The site posed a problem of mixed chemistry: nonpolar side chains from a helix, a strand and a loop lay among arginines, beside backbone groups available for hydrogen bonding. It belonged to a TonB C-terminal domain-containing protein from unclassified candidate division NC10, and the binder was a nanobody. Nothing was tested in the laboratory; all structures and effects on binding were computed.

Target sequence: MGRGAGDAGAGTGGASLAGVLRSIRTKIEQARIYPDAARREGIQGTVDLRFRIAADGSVEAMEILRSSGHRILDEASAQTIRRAAPYPRVPGWVRLPLSYRLDR

Starting nanobody, numbered sequentially rather than by an antibody scheme: QVKLEESGGGLVQAGGSLRLSCAASERTPSLKWMAWFRQAPGAEREFVAVIHLSEGTPYYADSVKGRFTISRDNAKVTVYLQMNNLKREDTAVYFCAVGRRIVLNDLERSFDYWGQGTQVTVSS

This is the structural model for those sequences.
Amino acid sequence: MGRGAGDAGAGTGGASLAGVLRSIRTKIEQARIYPDAARREGIQGTVDLRFRIAADGSVEAMEILRSSGHRILDEASAQTIRRAAPYPRVPGWVRLPLSYRLDR
Amino acid sequence: QVKLEESGGGLVQAGGSLRLSCAASERTPSLKWMAWFRQAPGAEREFVAVIHLSEGTPYYADSVKGRFTISRDNAKVTVYLQMNNLKREDTAVYFCAVGRRIVLNDLERSFDYWGQGTQVTVSS
Repeated sequence: MGRGAGDAGAGTGGASLAGVLRSIRTKIEQARIYPDAARREGIQGTVDLRFRIAADGSVEAMEILRSSGHRILDEASAQTIRRAAPYPRVPGWVRLPLSYRLDR
Repeated sequence: QVKLEESGGGLVQAGGSLRLSCAASERTPSLKWMAWFRQAPGAEREFVAVIHLSEGTPYYADSVKGRFTISRDNAKVTVYLQMNNLKREDTAVYFCAVGRRIVLNDLERSFDYWGQGTQVTVSS
């Protein structure tokens, strides 16, 4: 008997957008790796990208919309998106920036 | 330039219903999502509901799930928000918006065009 036993499963009676987007964001954050070579050279930047999620949650397409100016960060970002799959499905493109900042 | 016109707002008693409409001035193939947001006095604008125009897939804010239904008209570039069992906390200006894709880190940036808003006031 208990509070918190409720199951707010996605997919029935109208899905919660916040939950789906949070799941996607969390998966990406957990898969992020700041490349060691980039950290050693003080390389920072932001990669702006978009990707599409297939029905099985895999990445079916991905595009860099704005490069960080550094291939090492751009490639790390693409690898992060693929590594974080599977995702809950959302139709169409999902867009986000990935920022790489060093401690001050 | 797409213009959005909301209608259907007004004054209603708690427990009542309203249906909002939003019509786009023209069809643009790249626009895939239409949504409703709302803003109460002194608060930040918040997401209410969104629908994917071609797939018809709807999503909702947790606060309105089960009470509000977003739908689209296949013959027009028009979306509706059926609001049932209205509560005082639903009082706000409701904005229609349309956009191309979901921006994960800032949902409002998903939407390129916004309407002027329509007032919904829930009394008692």

In the starting model, the first baseline, binder CDR3 paired through its backbone with target W93 and R95, while binder W33 and CDR2 gathered around target P91.

The CDR3 mutant I102S+L104V was predicted to impair binding severely. Binder I102 had touched target L21, and binder L104 had nestled among target L21, I24, R25, V94 and L96. The serine lost the L21 contact, the valine moved toward the target's V90–G92 loop in a shifted pose, and neither kept its backbone hydrogen bond with target R95. The smaller side chains probably failed to hold CDR3 in register.

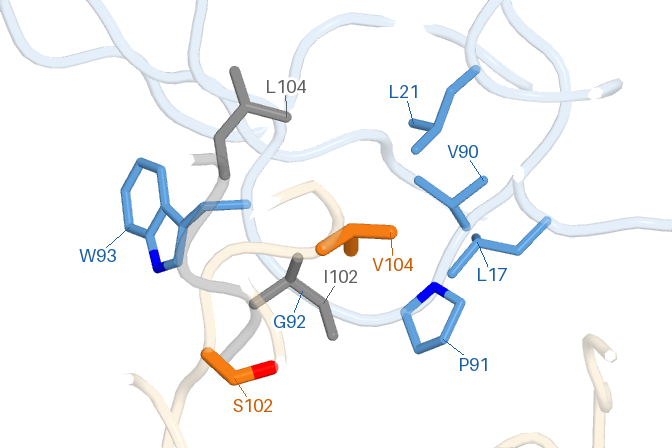
I102S+L104V near target L21 and V90–W93, with the old binder laid onto the new pose (old side chains gray, new orange, target blue). Only one of the repeated predictions is pictured each time, with dashes for its possible hydrogen bonds; the discussion ignores those that don't recur across predictions.

H52F, in CDR2, was also predicted to impair binding greatly. The histidine had rested against target P91, and phenylalanine reached V90 as well. However, the binder moved, its W33 losing both residues and its Y59 losing P91. The larger ring apparently gained contact at its neighbours' expense.

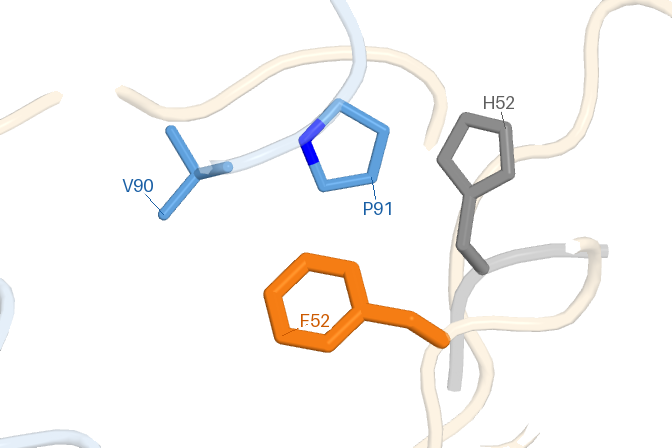
H52F beside target V90 and P91.

Y59N+N105F was predicted to impair binding sharply. In the baseline, binder Y59 in CDR2 lay against target A15, L17 and P91 and hydrogen-bonded to the R89 backbone, while binder N105 in CDR3 touched target P97. The mutant could not be placed reliably, so loss of the tyrosine's contacts remained only a possible cause.

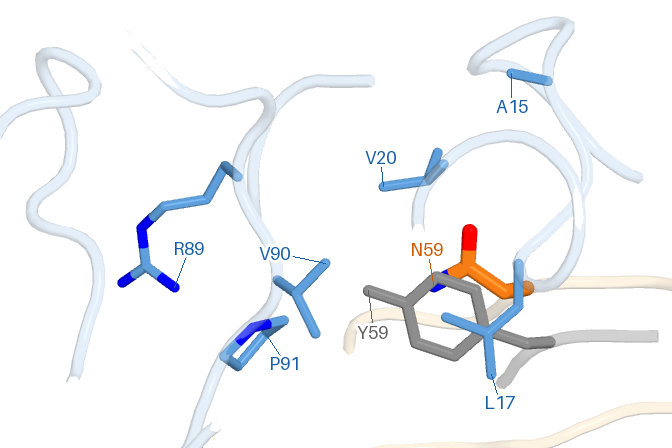
Y59N with target A15, L17, R89 and P91.

T28D+N105D was predicted to improve binding and became the baseline. Binder position 28, in CDR1, had no persistent target contact before or after, and binder D105 touched target P97 as the asparagine had. The contacts did not explain the gain, although added negative charge may have suited the arginine-rich target.

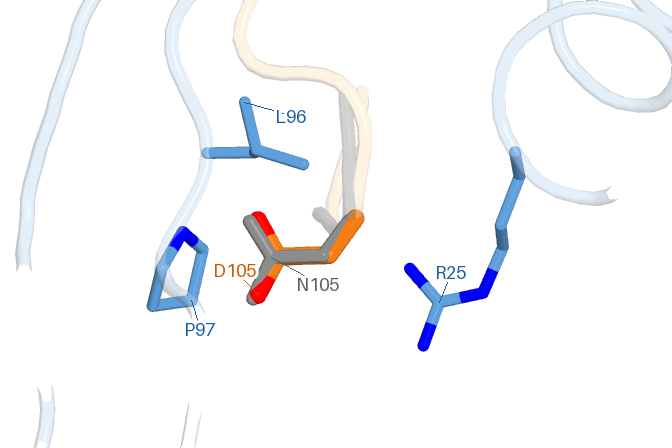
N105D near target R25, L96 and P97.

On this background, Y59V+D105Y was predicted to impair binding severely. It removed the aromatic ring beside target L17 and exchanged the acid beside target P97 for a bulky neutral group. No dependable pose emerged, and the effects of the two replacements could not be separated.

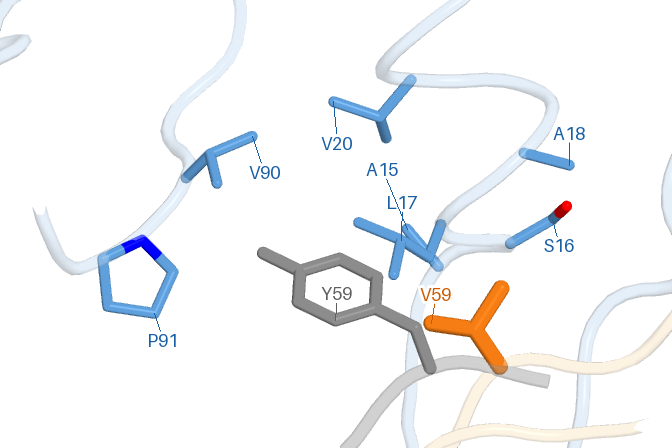
Y59V with target A15–A18, V90 and P91.

The CDR3 replacement R101E was predicted to improve binding and was carried forward. The binder's arginine had lain against target W93, close to the like charge of target R95. Glutamate kept the W93 contact and formed salt bridges with target R50 and R95. Turning repulsion into attraction probably outweighed losses elsewhere, including the hydrogen bond from binder Y59 to target R89.

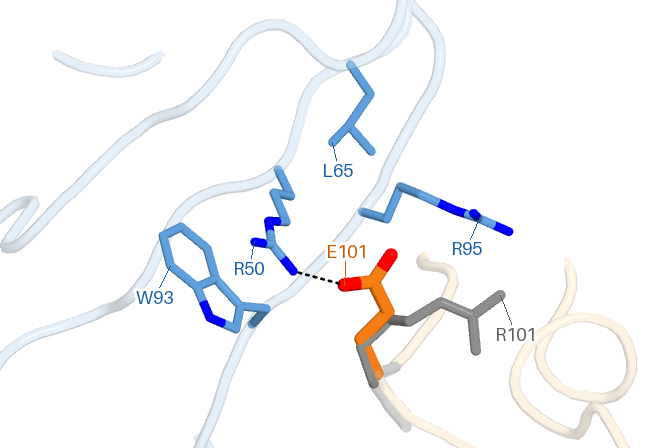
R101E among target R50, W93 and R95.

Combining Y59N+E101S was predicted to impair binding greatly. Binder Y59 had covered target L17, V90 and P91, whereas asparagine reached only L17. Binder S101 hydrogen-bonded to target R95 but gave up both salt bridges. Reduced nonpolar contact, lost charge pairing or both could have been responsible.

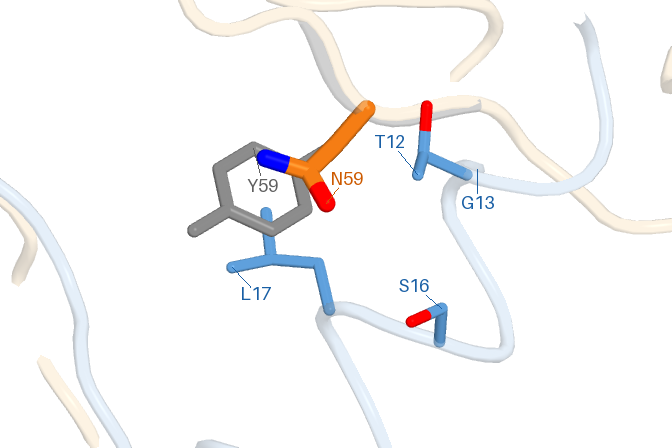
Y59N near target S16 and L17, with the old binder laid onto the new pose.

L104S+D105L was likewise predicted to impair binding by a wide margin. Binder S104 kept the backbone hydrogen bond with target R95 but lost the leucine's contacts between helix and strand. In a shifted pose, binder L105 took over that pocket. Refilling it from the adjacent position apparently did not make up for the rearrangement or the lost acid.

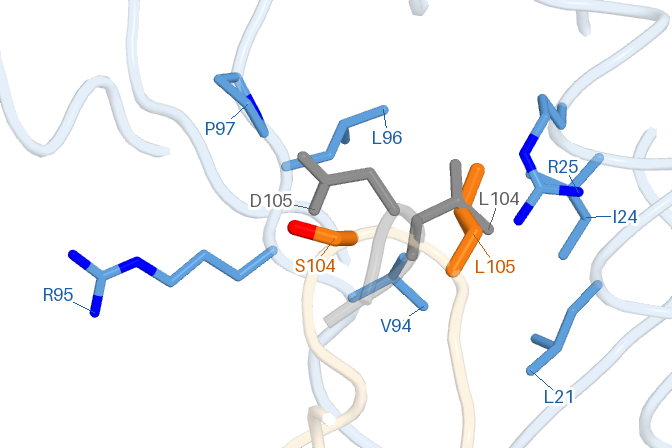
L104S+D105L with target L21, I24, R25 and V94–P97.

Y59R+L107F was predicted to impair binding. Binder R59 retained target L17 and hydrogen-bonded to the A15 backbone, but lacked the tyrosine's contacts with target V90 and P91. In CDR3, binder F107 touched target L17 as leucine had. Lost loop contact and added positive charge were plausible causes, though the larger phenylalanine could have contributed.

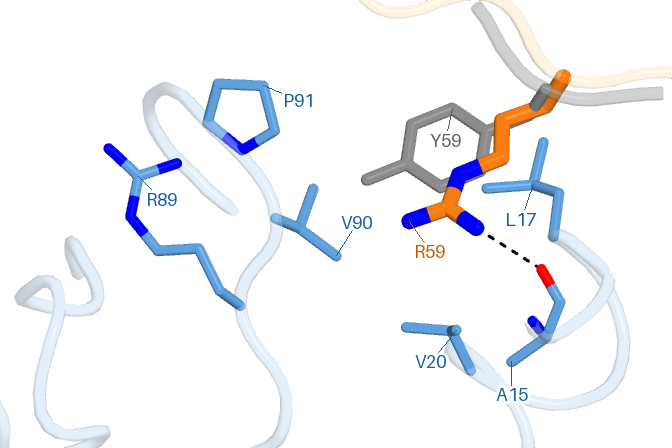
Y59R with target A15, L17, V90 and P91.

P58T+R109A was predicted to improve binding, and both replacements entered the baseline. Binder position 58, in CDR2, made no lasting target contact in either form. Alanine at CDR3 position 109 removed a positive charge near target R95. The pose moved, separating binder F47 from target L17 and binder Y59 from target P91. Relief of repulsion was a reasonable explanation, but an effect of removing the rigid proline could not be excluded.

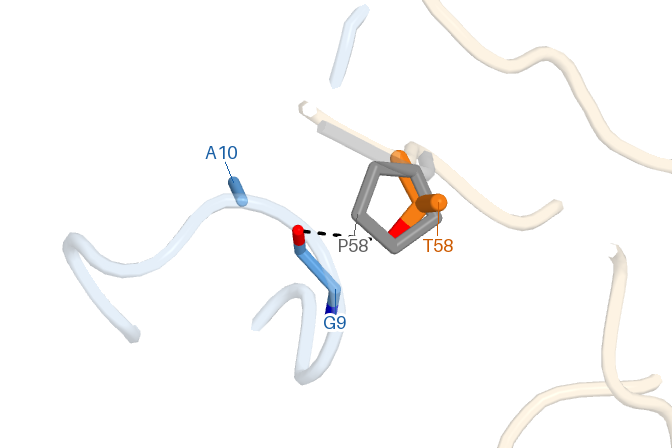
P58T near target G9 and A10, with the old binder laid onto the new pose.

With H52S+T58V, predicted binding was essentially unchanged, and the baseline was retained. Binder S52 touched target P91 as histidine had, and binder position 58 still had no consistent partner. The histidine ring thus seemed dispensable in this setting.

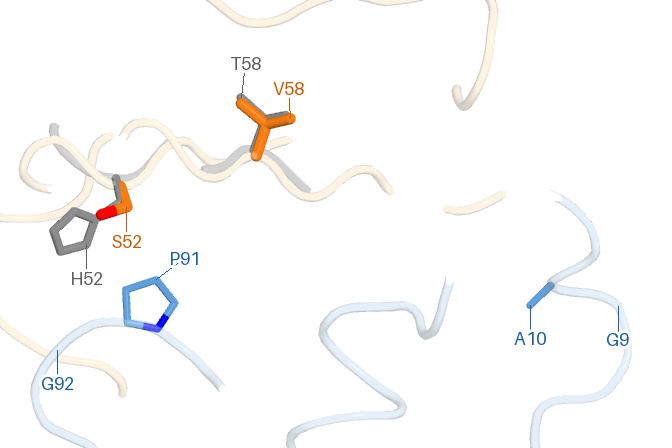
H52S+T58V with target G9, A10, P91 and G92.

T57K+V103I also left predicted binding about the same and was not adopted. Despite a change in pose, binder K57 in CDR2 preserved the threonine's contact with target P91. Binder I103 in CDR3 only grazed target R95, like the valine before it.

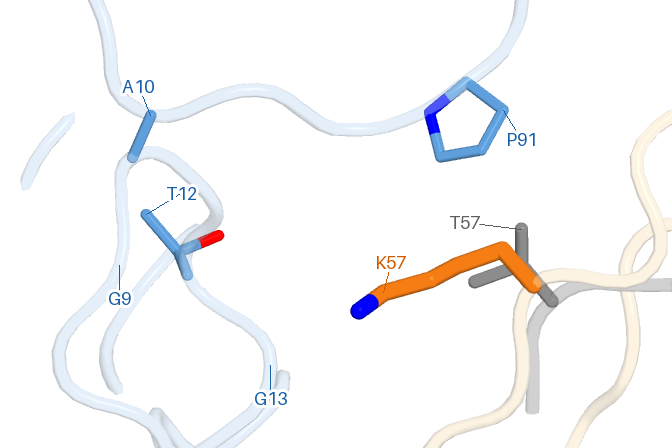
T57K near target T12, G13 and P91.

The single replacement H52L was predicted to impair binding. Leucine still met target P91, but the pose shifted: binder W33 lost target V90, and binder E55 lost both target P91 and its salt bridge with target R89. Alongside the phenylalanine and serine results, this suggested that bulky nonpolar groups here disturbed neighbouring contacts.

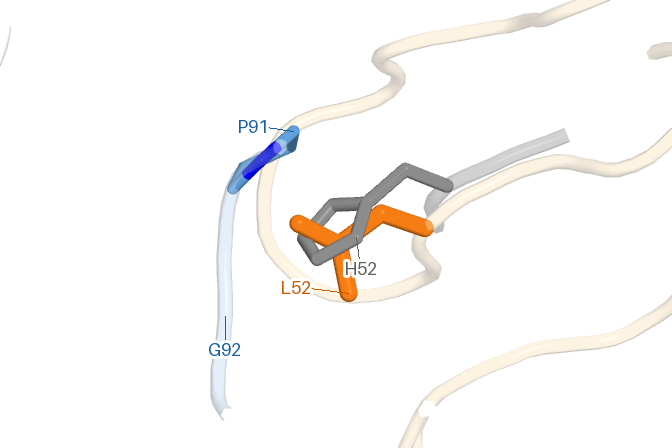
H52L beside target P91 and G92.

E55Q+I102Y was predicted to impair binding severely. In CDR2, binder Q55 lost the salt bridge with target R89 and only brushed P91. Binder Y102 kept the isoleucine's backbone bonds and contact with target L21, adding target L17 and V90 in an altered pose. The lost charge pair, the tyrosine's bulk or both may have outweighed these additions.

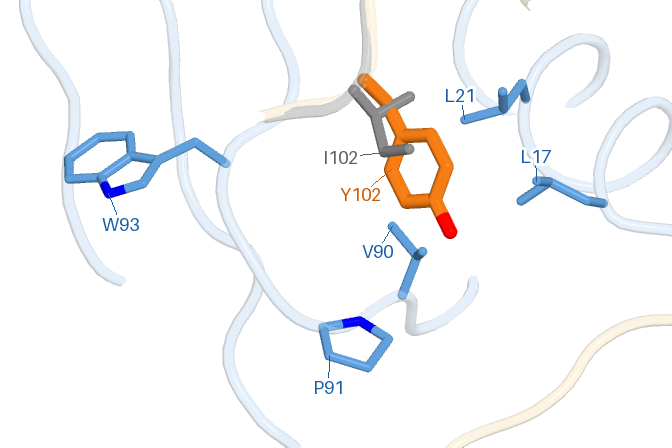
I102Y among target L17, L21, V90 and W93.

By itself, L104F was predicted to impair binding greatly. Phenylalanine touched the same target pocket residues as leucine and kept the backbone bond with target R95, so the contacts alone gave no explanation. An accompanying shift in pose suggested that the flat, larger ring fitted poorly.

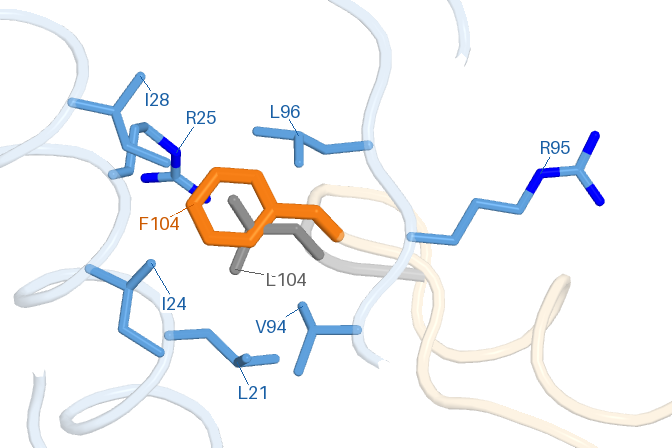
L104F among target L21, I24, R25, V94 and L96.

The mutant E55Y+V103G was predicted to impair binding sharply. Binder Y55 stayed against target P91 without the salt bridge to R89. Binder G103 skimmed target L21 and R95, where valine had grazed R95 alone, and the pose changed. Besides the lost charge, glycine may have loosened the CDR3 segment paired with the target strand.

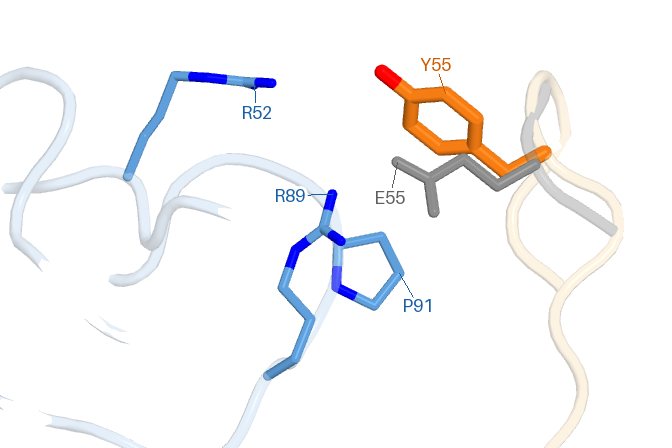
E55Y near target R52, R89 and P91.

The best design overall carried T28D+P58T+R101E+N105D+R109A. Together these replacements were predicted to improve binding greatly over the start. Its interface was modelled with confidence and included a salt bridge between binder D105 and target R25.

Final sequence: QVKLEESGGGLVQAGGSLRLSCAASERDPSLKWMAWFRQAPGAEREFVAVIHLSEGTTYYADSVKGRFTISRDNAKVTVYLQMNNLKREDTAVYFCAVGREIVLDDLEASFDYWGQGTQVTVSS

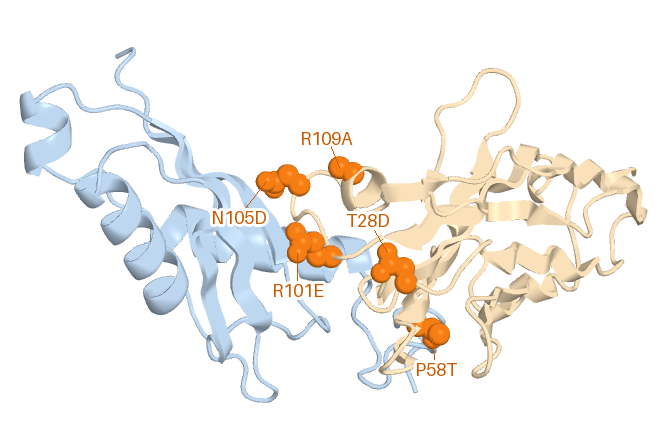
The final complex, with the target pale blue, the binder pale orange and side chains that differ from the start as orange spheres.

For this target, the predictions favored a CDR3 paired with the backbone of target W93 and R95 and anchored by medium-sized aliphatic side chains: binder I102 against target L21, and binder L104 between helix and strand. Every mutant that shrank or enlarged either fared much worse, although only L104F was examined alone. Around this core they favored acids facing arginines, with binder E101 at target R50 and R95, binder E55 at target R89, and binder D105 at target R25. Of these, only the benefit of E101 was isolated.

The predictions also favored keeping binder Y59 against target L17, though it was only replaced alongside other residues, and histidine or serine at binder position 52, near where binder W33 met target V90 and P91. They disfavored positive charge near target R95, bulky nonpolar groups at binder position 52, and extra contacts gained by displacing established ones.